# Mutational analysis of a minibinder against a phage tail assembly protein

The target was a phage tail assembly protein from Acetobacter fabarum.

Target sequence: EENARRKQDEEPECPESLILLFTPPIEAVNQSFSEIALREPVVSERRKYKATESRGSFADFLQAEIDLVSAISGWPMAAVLKMPISKFAKGADYLTGFFMTGHQTGNPSQPI

Starting binder sequence: MEEFSEKELEKIIELLKKAKEDMSFEELEEEVVEFKEKEKLEKMAEAFFEIAKESPDPEISYLAIRIFMFLYILAENQ

Structure prediction before any mutation:
């Protein structure tokens, strides 16, 4: 009955996007990049990631992450390679989190 | 167990600290230019793999694994 007051029981817990800021901006290909915006990958993006990852080498694993970050953010690969590795890792972890069992829109999946 | 010189250990610690802050993959390649031999890069990559396995901090583990993968790629390109 009193569910209107119970909305706090149903709080959304994960962001639908990840925004990272760069100060100073990343400079690549005659452009400046001060913000990266990432969102849950669509099915075709997941398939591309899995196709690259499935080649099985460490180069393929890292390249799959770089390609995914670039594709979803619209950043050219040259800019992705110039971002701090710590921020790259946060972005890559966010995106690949959706490839785990049971993920939802806006929620990275938990590992099995 | 691999034995690291004092210089090598200082470099590994420096790289991890820089990567936690603002070092990019491009800058990492520049930082290891004096180690651009397959065996030296593999040795350094293995140190980061061990850090990734043993760190109690998941953020450090996930950072170290990317450093490991990148250094391994550089080593294979020598």
């Amino acid at each position: 009955e009193e569910n209107a007051r119970r909305k706090q029981d149903e709080e959304p817990e994960c962001p639908e996007s990840l925004i990272l800021l760069f100060t100073p901006p990343i400079e690549a290909v005659n452009q400046s990049f001060s913000e990266i915006a990432l969102r849950e990958p669509v099915v075709s993006e997941r398939r591309k990631y899995k196709a690259t990852e499935s080649r099985g080498s460490f180069a393929d694993f890292l390249q799959a992450e770089i390609d995914l970050v670039s594709a979803i953010s619209g950043w050219p690969m040259a800019a992705v390679l110039k971002m701090p590795i710590s921020k790259f890792a946060k972005g890559a972890d966010y995106l690949t989190g959706f490839f785990m069992t049971g993920h939802q829109t806006g929620n990275p999946s938990q590992p099995i | 167990m691999e034995e690291f010189s004092e210089k090598e250990l200082e470099k590994i610690i420096e790289l991890l600290k820089k990567a936690k802050e603002d070092m990019s993959f491009e800058e990492l390649e520049e930082e290891v230019v004096e180690f651009k031999e397959k065996e030296k890069l593999e040795k350094m990559a293995e140190a980061f793999f061990e850090i990734a396995k043993e760190s109690p901090d998941p953020e450090i583990s996930y950072l170290a694994i990317r450093i490991f993968m990148f250094l391994y790629i550089l080593a294979e390109n020598q």

All structures and changes in binding described here were computed, and none was checked by experiment.

(1) The first design introduced Phe68Met into the binder's fourth helix, where the phenylalanine had rested against target Phe58. Predicted affinity rose, and this design became the template. Methionine kept the contact, binder Phe49 also reached target Phe58, and binder Glu76 met target Ala59, although binder Tyr62 left target Asp93. A flexible hydrophobic chain may fit beside the target's ring more easily than a second rigid ring.

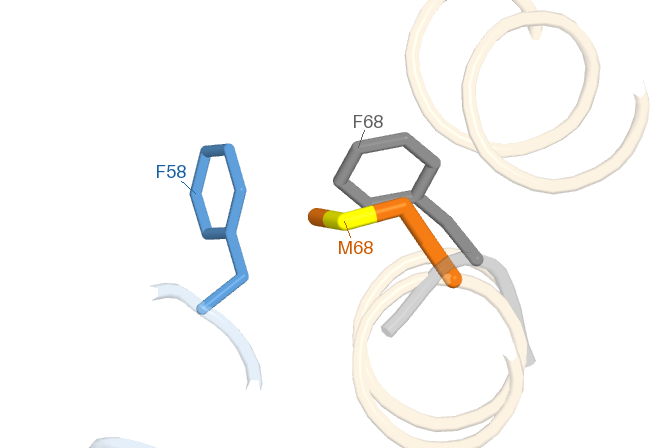
Phe68Met beside target Phe58, with the old side chain in gray, the new one in orange and target residues in blue. These views use one predicted model apiece and draw its polar contacts as dashes; the discussion ignores those that don't recur across predictions.

(2) Leu63Met altered a fourth-helix leucine that lay against target Ile85 and Ser86. The predicted effect was negative, and the template was retained. Methionine touched Ser86 but not Ile85, and the new contacts of binder Phe49 and Glu76 disappeared. Salt bridges gained with target Lys82 and Lys90 did not compensate, suggesting that leucine's branched shape mattered here.

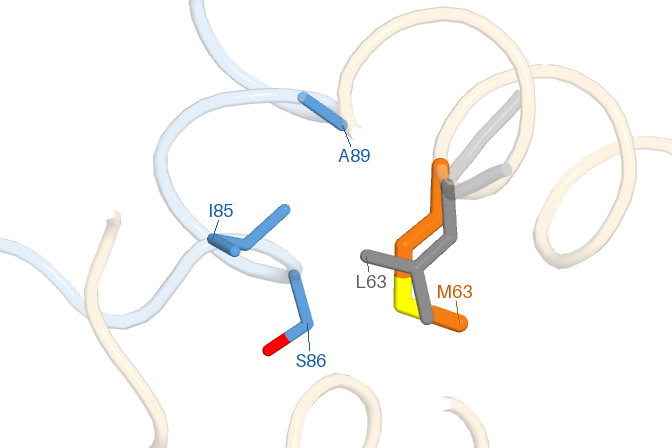
Leu63Met with target Ile85, Ser86 and Ala89.

(3) Leu63Lys placed a charged residue at the same site, next to target Ile85 and Ser86. Predicted affinity was lower than the template's, and leucine stayed. Lysine reached both residues, but binder Leu28 lost target Ile85 and binder Phe49 lost target Phe58. A charge was probably unfavorable so close to the hydrophobic isoleucine.

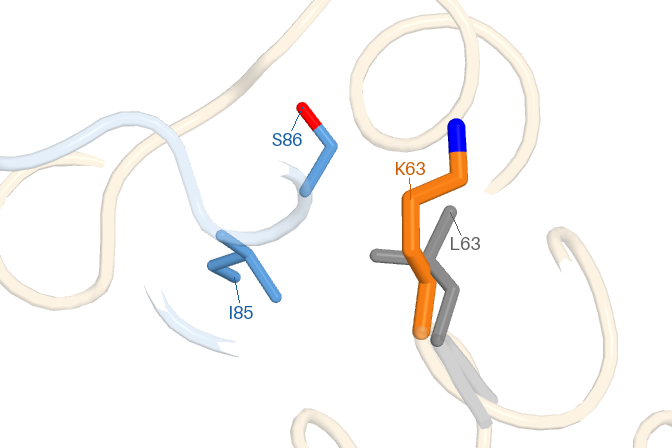
Leu63Lys with target Ile85 and Ser86.

(4) Met23Tyr+Tyr72Val changed a loop methionine whose backbone hydrogen-bonded to target Ile85, and a fourth-helix tyrosine that contacted target Phe58 and Ala59. The predicted effect was strongly negative, and both mutations were discarded. Tyr23 preserved the backbone bond, but Val72 made no stable target contact, and binder Phe25 and Glu26 lost their backbone bonds to target Leu81. Either a disturbed loop or the shortened side chain at 72 could have been responsible.

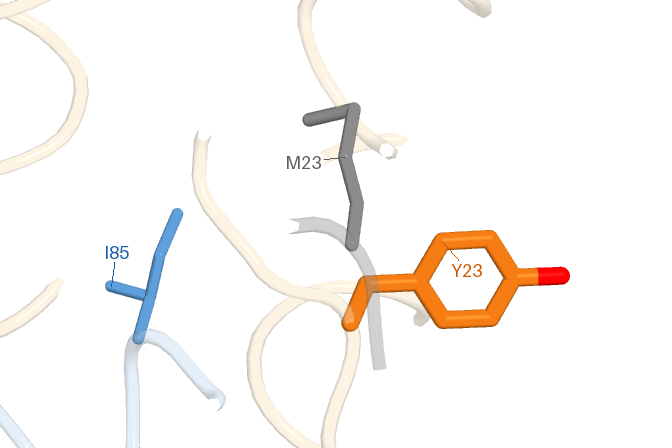
Met23Tyr with target Ile85.

(5) Ile60Val+Ile73Met replaced two fourth-helix isoleucines, the first without a stable target contact and the second touching target Ala59 and Leu62. Predicted affinity was higher, and the pair was carried forward in a new template. Val60 made no steady contact either, whereas Met73 kept both partners and added target Gln63. Binder Tyr62 gained target Gly106, while binder Phe49 and Glu76 lost their contacts. Methionine's longer reach was a plausible benefit, but this design could not separate it from an indirect effect of Val60.

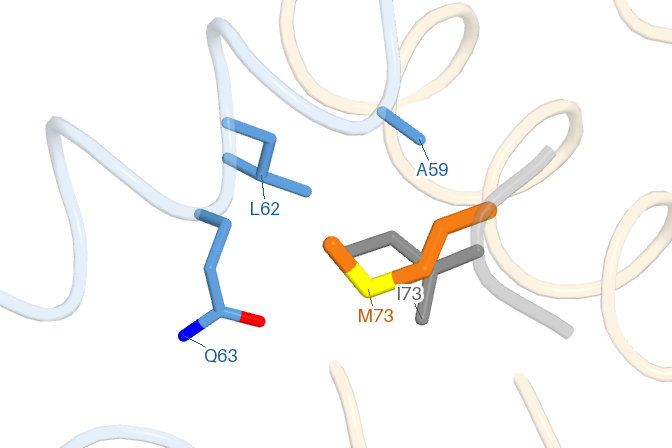
Ile73Met with target Ala59, Leu62 and Gln63.

(6) In Glu26Val+Tyr62Lys, the glutamate of the binder's second helix had touched target Lys82 and formed a backbone hydrogen bond with target Leu81. The fourth-helix tyrosine had contacted target Asp93 and the Gly106–Pro108 loop, hydrogen-bonding to the backbone of Gly106 and Asn107. Predicted affinity was essentially unchanged, and the template stood. Val26 kept the backbone bond and leaned on Leu81 instead of Lys82, while Lys62 touched only Asp93. The tyrosine's loop contacts therefore seemed dispensable, unless the valine offset their loss.

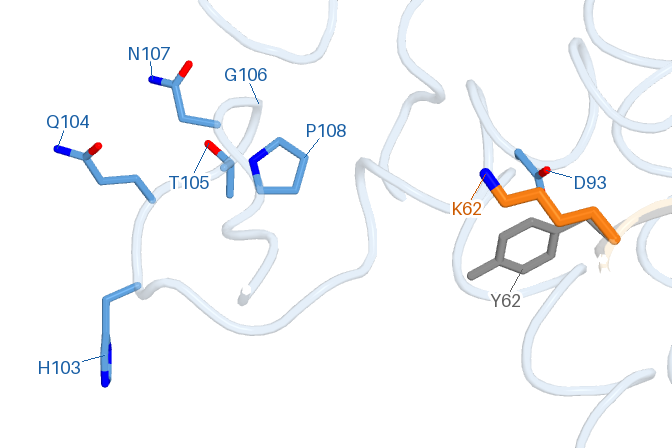
Tyr62Lys with target Asp93 and the stretch from His103 to Pro108.

(7) Pro58Phe replaced a proline in the binder's fourth helix that had no steady contact with the target. The predicted effect was neutral, and the mutation was not kept. The phenylalanine found no lasting partner either, which probably explained why its hydrophobic surface brought no benefit. Binder Tyr62 lost contact with target Gly106 and Asn107.

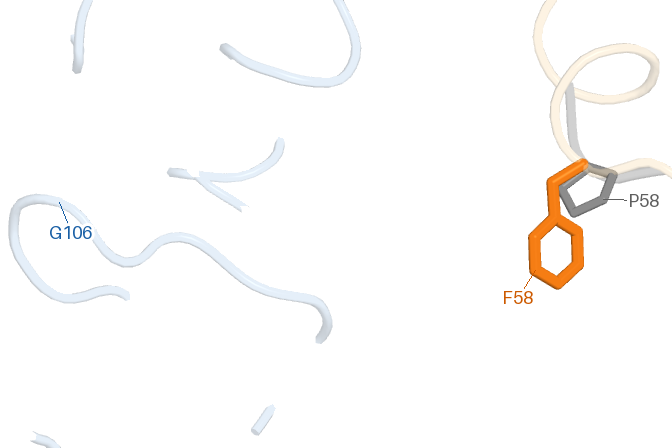
Pro58Phe with target Gly106.

(8) Arg66Tyr+Tyr72Ser changed two fourth-helix residues. The arginine had formed salt bridges with target Glu65 and Asp93 while lying against target Phe88 and Ala89, and the tyrosine had touched target Phe58. Predicted affinity fell, and the design was set aside. Tyr66 contacted target Leu62, Ile85, Phe88 and Ala89 and hydrogen-bonded to Glu65, but a neutral ring could not reproduce the salt bridges. Ser72 only grazed target Phe58 and Ala59. The lost charge pairing, the reduced packing at 72, or both may have caused the decline.

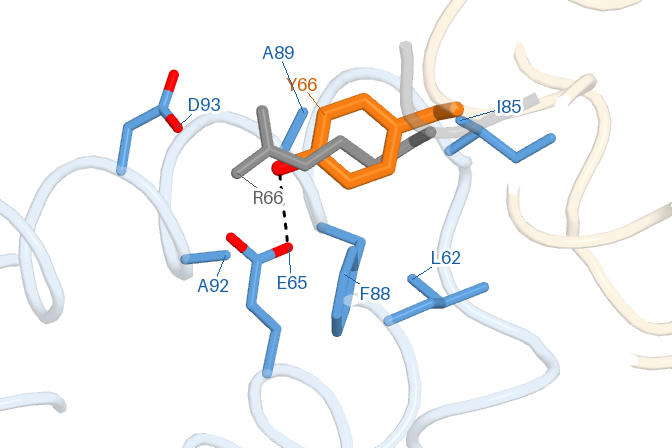
Arg66Tyr with target Leu62, Glu65, Ile85, Phe88, Ala89, Ala92 and Asp93.

(9) Tyr62Lys+Met73Ile replaced the tyrosine facing target Asp93 and the Gly106–Pro108 loop, and reverted the methionine touching target Ala59, Leu62 and Gln63. No appreciable change in affinity was predicted, so the template remained. Lys62 formed a salt bridge with Asp93, Ile73 gave up Gln63, and binder Phe49 regained target Phe58. That isoleucine was tolerated here cautioned against crediting the gain in design 5 to Met73 alone.

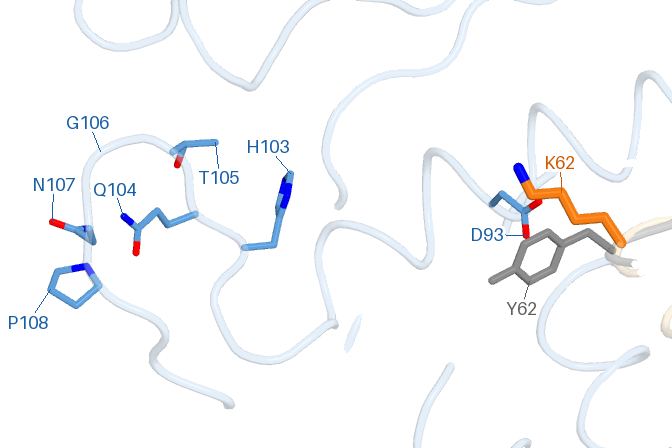
Tyr62Lys with target Asp93 and residues His103 through Pro108.

(10) Glu10Lys reversed a charge in the binder's first helix, at a position with no stable target contact. Predicted affinity stayed level, and glutamate was retained. The lysine likewise lay away from the target, presumably too far for its charge to matter. Binder Tyr62 again let go of target Gly106 and Asn107, a hint that these contacts were marginal.

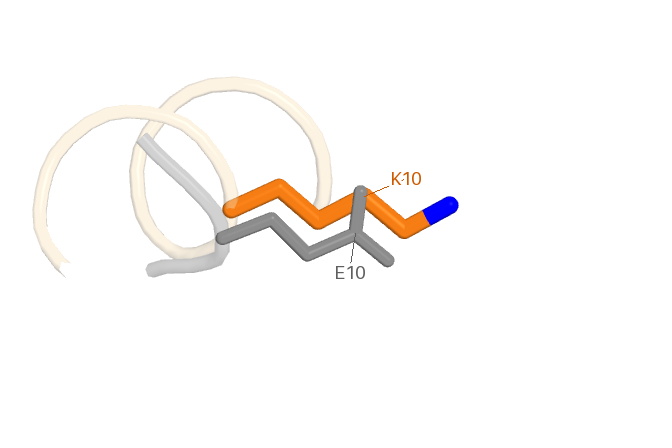
Glu10Lys, with no target residue near enough to be drawn.

(11) Tyr62Lys was next made alone, removing the ring that contacted target Asp93 and the Gly106–Pro108 loop. Its predicted effect was negligible, and the template was unchanged. Lysine made a salt bridge with Asp93 and no loop contacts. Together with designs 6 and 9, this suggested that a positive charge near the aspartate served about as well as the tyrosine's packing and hydrogen bonds.

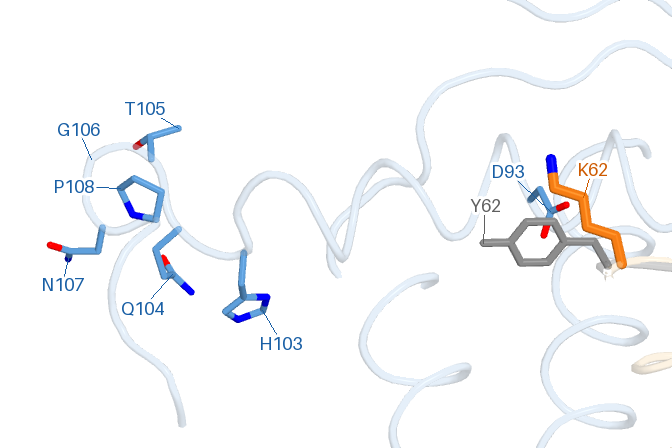
The single mutation Tyr62Lys with target Asp93 and His103 to Pro108.

(12) Leu28Gln+Leu63Arg substituted two leucines, in the second and fourth helices, that both touched target Ile85, with Leu63 also meeting target Ser86. Predicted affinity was far lower, and neither mutation was kept. The binder could not be placed reliably on the target, so no new contacts could be assigned. Surrounding Ile85 with polar and charged groups probably disrupted a hydrophobic anchor, although each mutation's share was unknown.

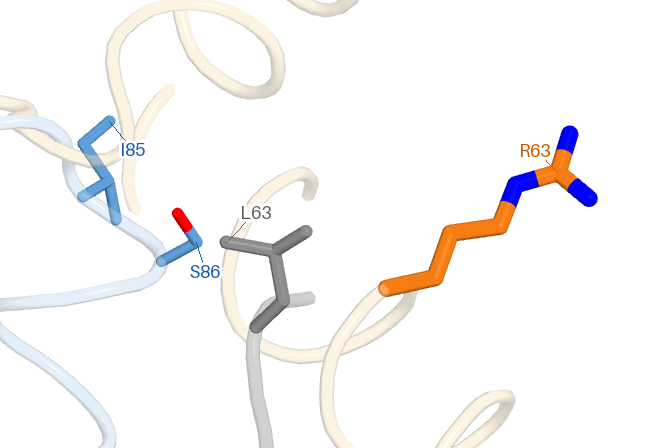
Leu63Arg with target Ile85 and Ser86, the variant being superimposed on the earlier design's pose.

(13) Asp22Phe+Tyr72Gln changed a loop aspartate that only brushed target Pro84 and the tyrosine beside target Phe58. The predicted effect was close to nil, and the template was kept. Phe22 was similarly peripheral, Gln72 maintained contact with Phe58, and binder Ala19 gained a contact with target Ile85 and a backbone hydrogen bond to Ser86. Glutamine, unlike valine or serine, was perhaps long enough to stand in for the ring.

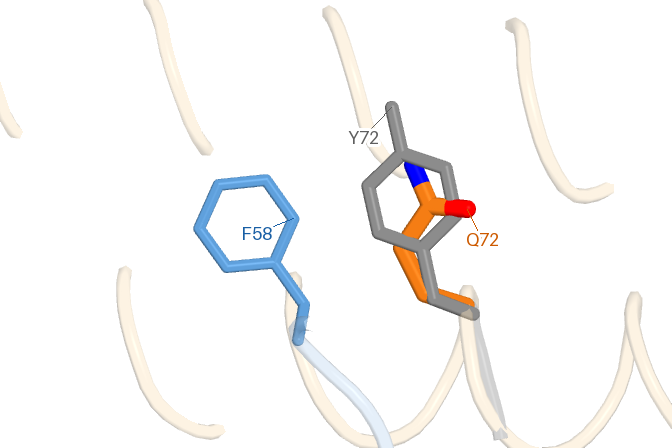
Tyr72Gln with target Phe58.

(14) Leu63Phe+Met73Asn replaced the leucine against target Ile85 and Ser86 and the methionine against target Ala59, Leu62 and Gln63. A large drop in affinity was predicted, and the design was rejected. Phe63 kept both partners and binder Ile67 reached Ile85, but Asn73 touched only Ala59. The short polar asparagine may have left target Leu62 poorly covered, or the ring may have fitted badly at 63; the two could not be distinguished.

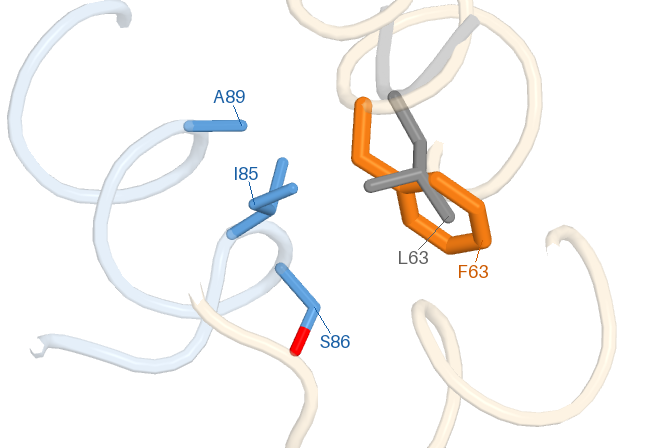
Leu63Phe with target Ile85, Ser86 and Ala89.

(15) Tyr72Phe removed the hydroxyl from the binder ring lying against target Phe58. Predicted affinity matched the template's closely, and tyrosine stayed. Phenylalanine made the same contact, implying that the hydroxyl contributed little.

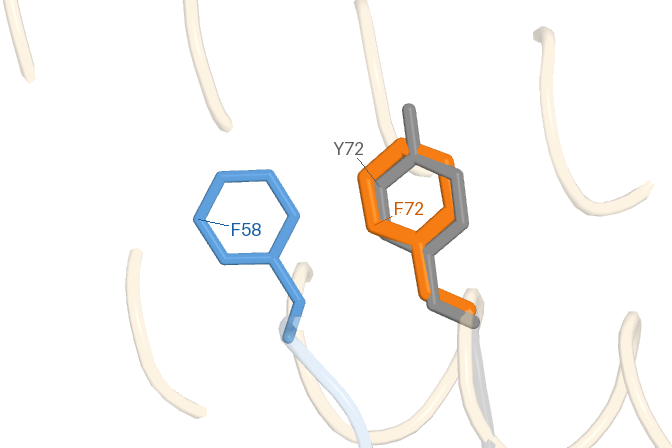
Tyr72Phe with target Phe58.

(16) Met68Trp put a large ring system in place of the methionine touching target Phe58. The predicted effect was negative, and methionine was retained. Tryptophan still reached Phe58, but neighboring binder Met69 no longer did, and binder Tyr62 lost target Gly106 and Asn107. As with the original phenylalanine, a rigid aromatic side chain seemed to crowd this site.

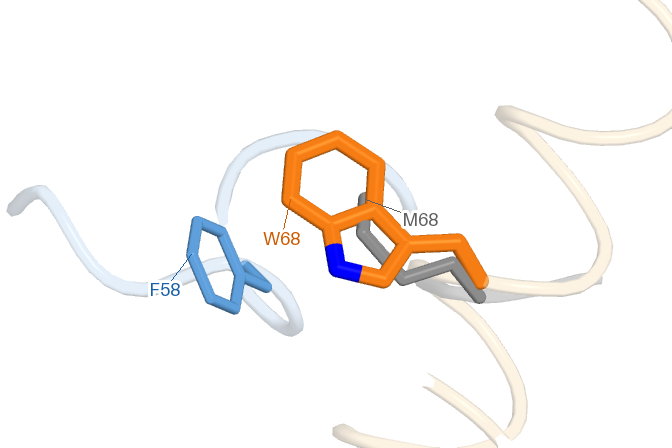
Met68Trp with target Phe58.

(17) Phe25Gln replaced a second-helix ring that sat among target Leu62, Leu81, Ile85 and Phe88 and had a backbone hydrogen bond to Leu81. Predicted affinity was lower, so the template stood. Glutamine preserved the backbone bond and touched Leu81 and Ile85, but lost Leu62 and Phe88. A smaller, polar side chain probably left this hydrophobic pocket underfilled.

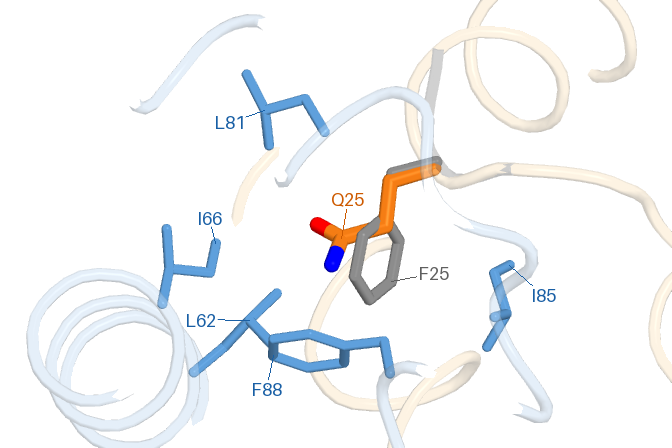
Phe25Gln with target Leu62, Ile66, Leu81, Ile85 and Phe88.

(18) Glu26Val, made alone, replaced the glutamate that touched target Lys82 and hydrogen-bonded through its backbone to target Leu81. The predicted effect was neutral, and the mutation was not adopted. Valine retained the bond and shifted its side-chain contact to Leu81, as in design 6. This position appeared to contribute mainly through its backbone.

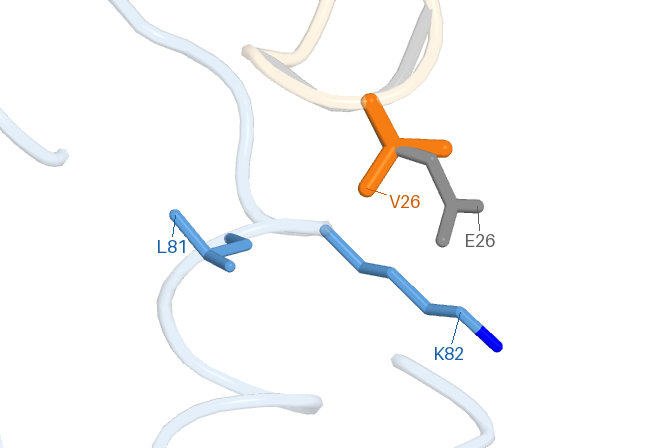
Glu26Val with target Leu81 and Lys82.

The best design overall was design 5, which carried Ile60Val+Phe68Met+Ile73Met. Its predicted affinity was much higher than that of the starting binder, and its interface was modelled with confidence.

Final binder sequence: MEEFSEKELEKIIELLKKAKEDMSFEELEEEVVEFKEKEKLEKMAEAFFEIAKESPDPEVSYLAIRIMMFLYMLAENQ

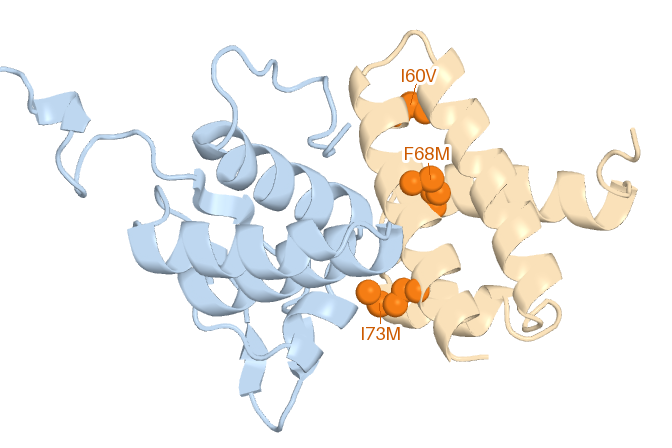
The whole final complex, with the target in pale blue, the binder in pale orange and the side chains that differ from the start as orange spheres.

The predictions favored close hydrophobic packing over two adjoining parts of the target. Around target Leu81, Ile85 and Phe88, they favored a pocket-filling phenylalanine at binder position 25 and leucine at 63, where methionine and lysine each lowered predicted affinity. Binder Leu28 also covered Ile85, and the backbones of binder residues 23, 25 and 26 supplied hydrogen bonds. Around target Phe58, Ala59 and Leu62, they favored flexible methionine at binder position 68, a side chain long enough to reach Phe58 at 72, and methionine or isoleucine at 73, alongside the unmutated Met69 and Phe70.

Binder Arg66 paired with target Glu65 and Asp93 and appeared worth keeping, although it was never changed alone. Binder position 62 accepted tyrosine or lysine, and the substitutions at 10, 26 and 58 made little predicted difference. The predictions argued against polar or charged side chains facing target Ile85 and against bulky rings at binder position 68. Less certainly, since the evidence came from paired mutations, they also disfavored short side chains at 72 and a small polar one at 73.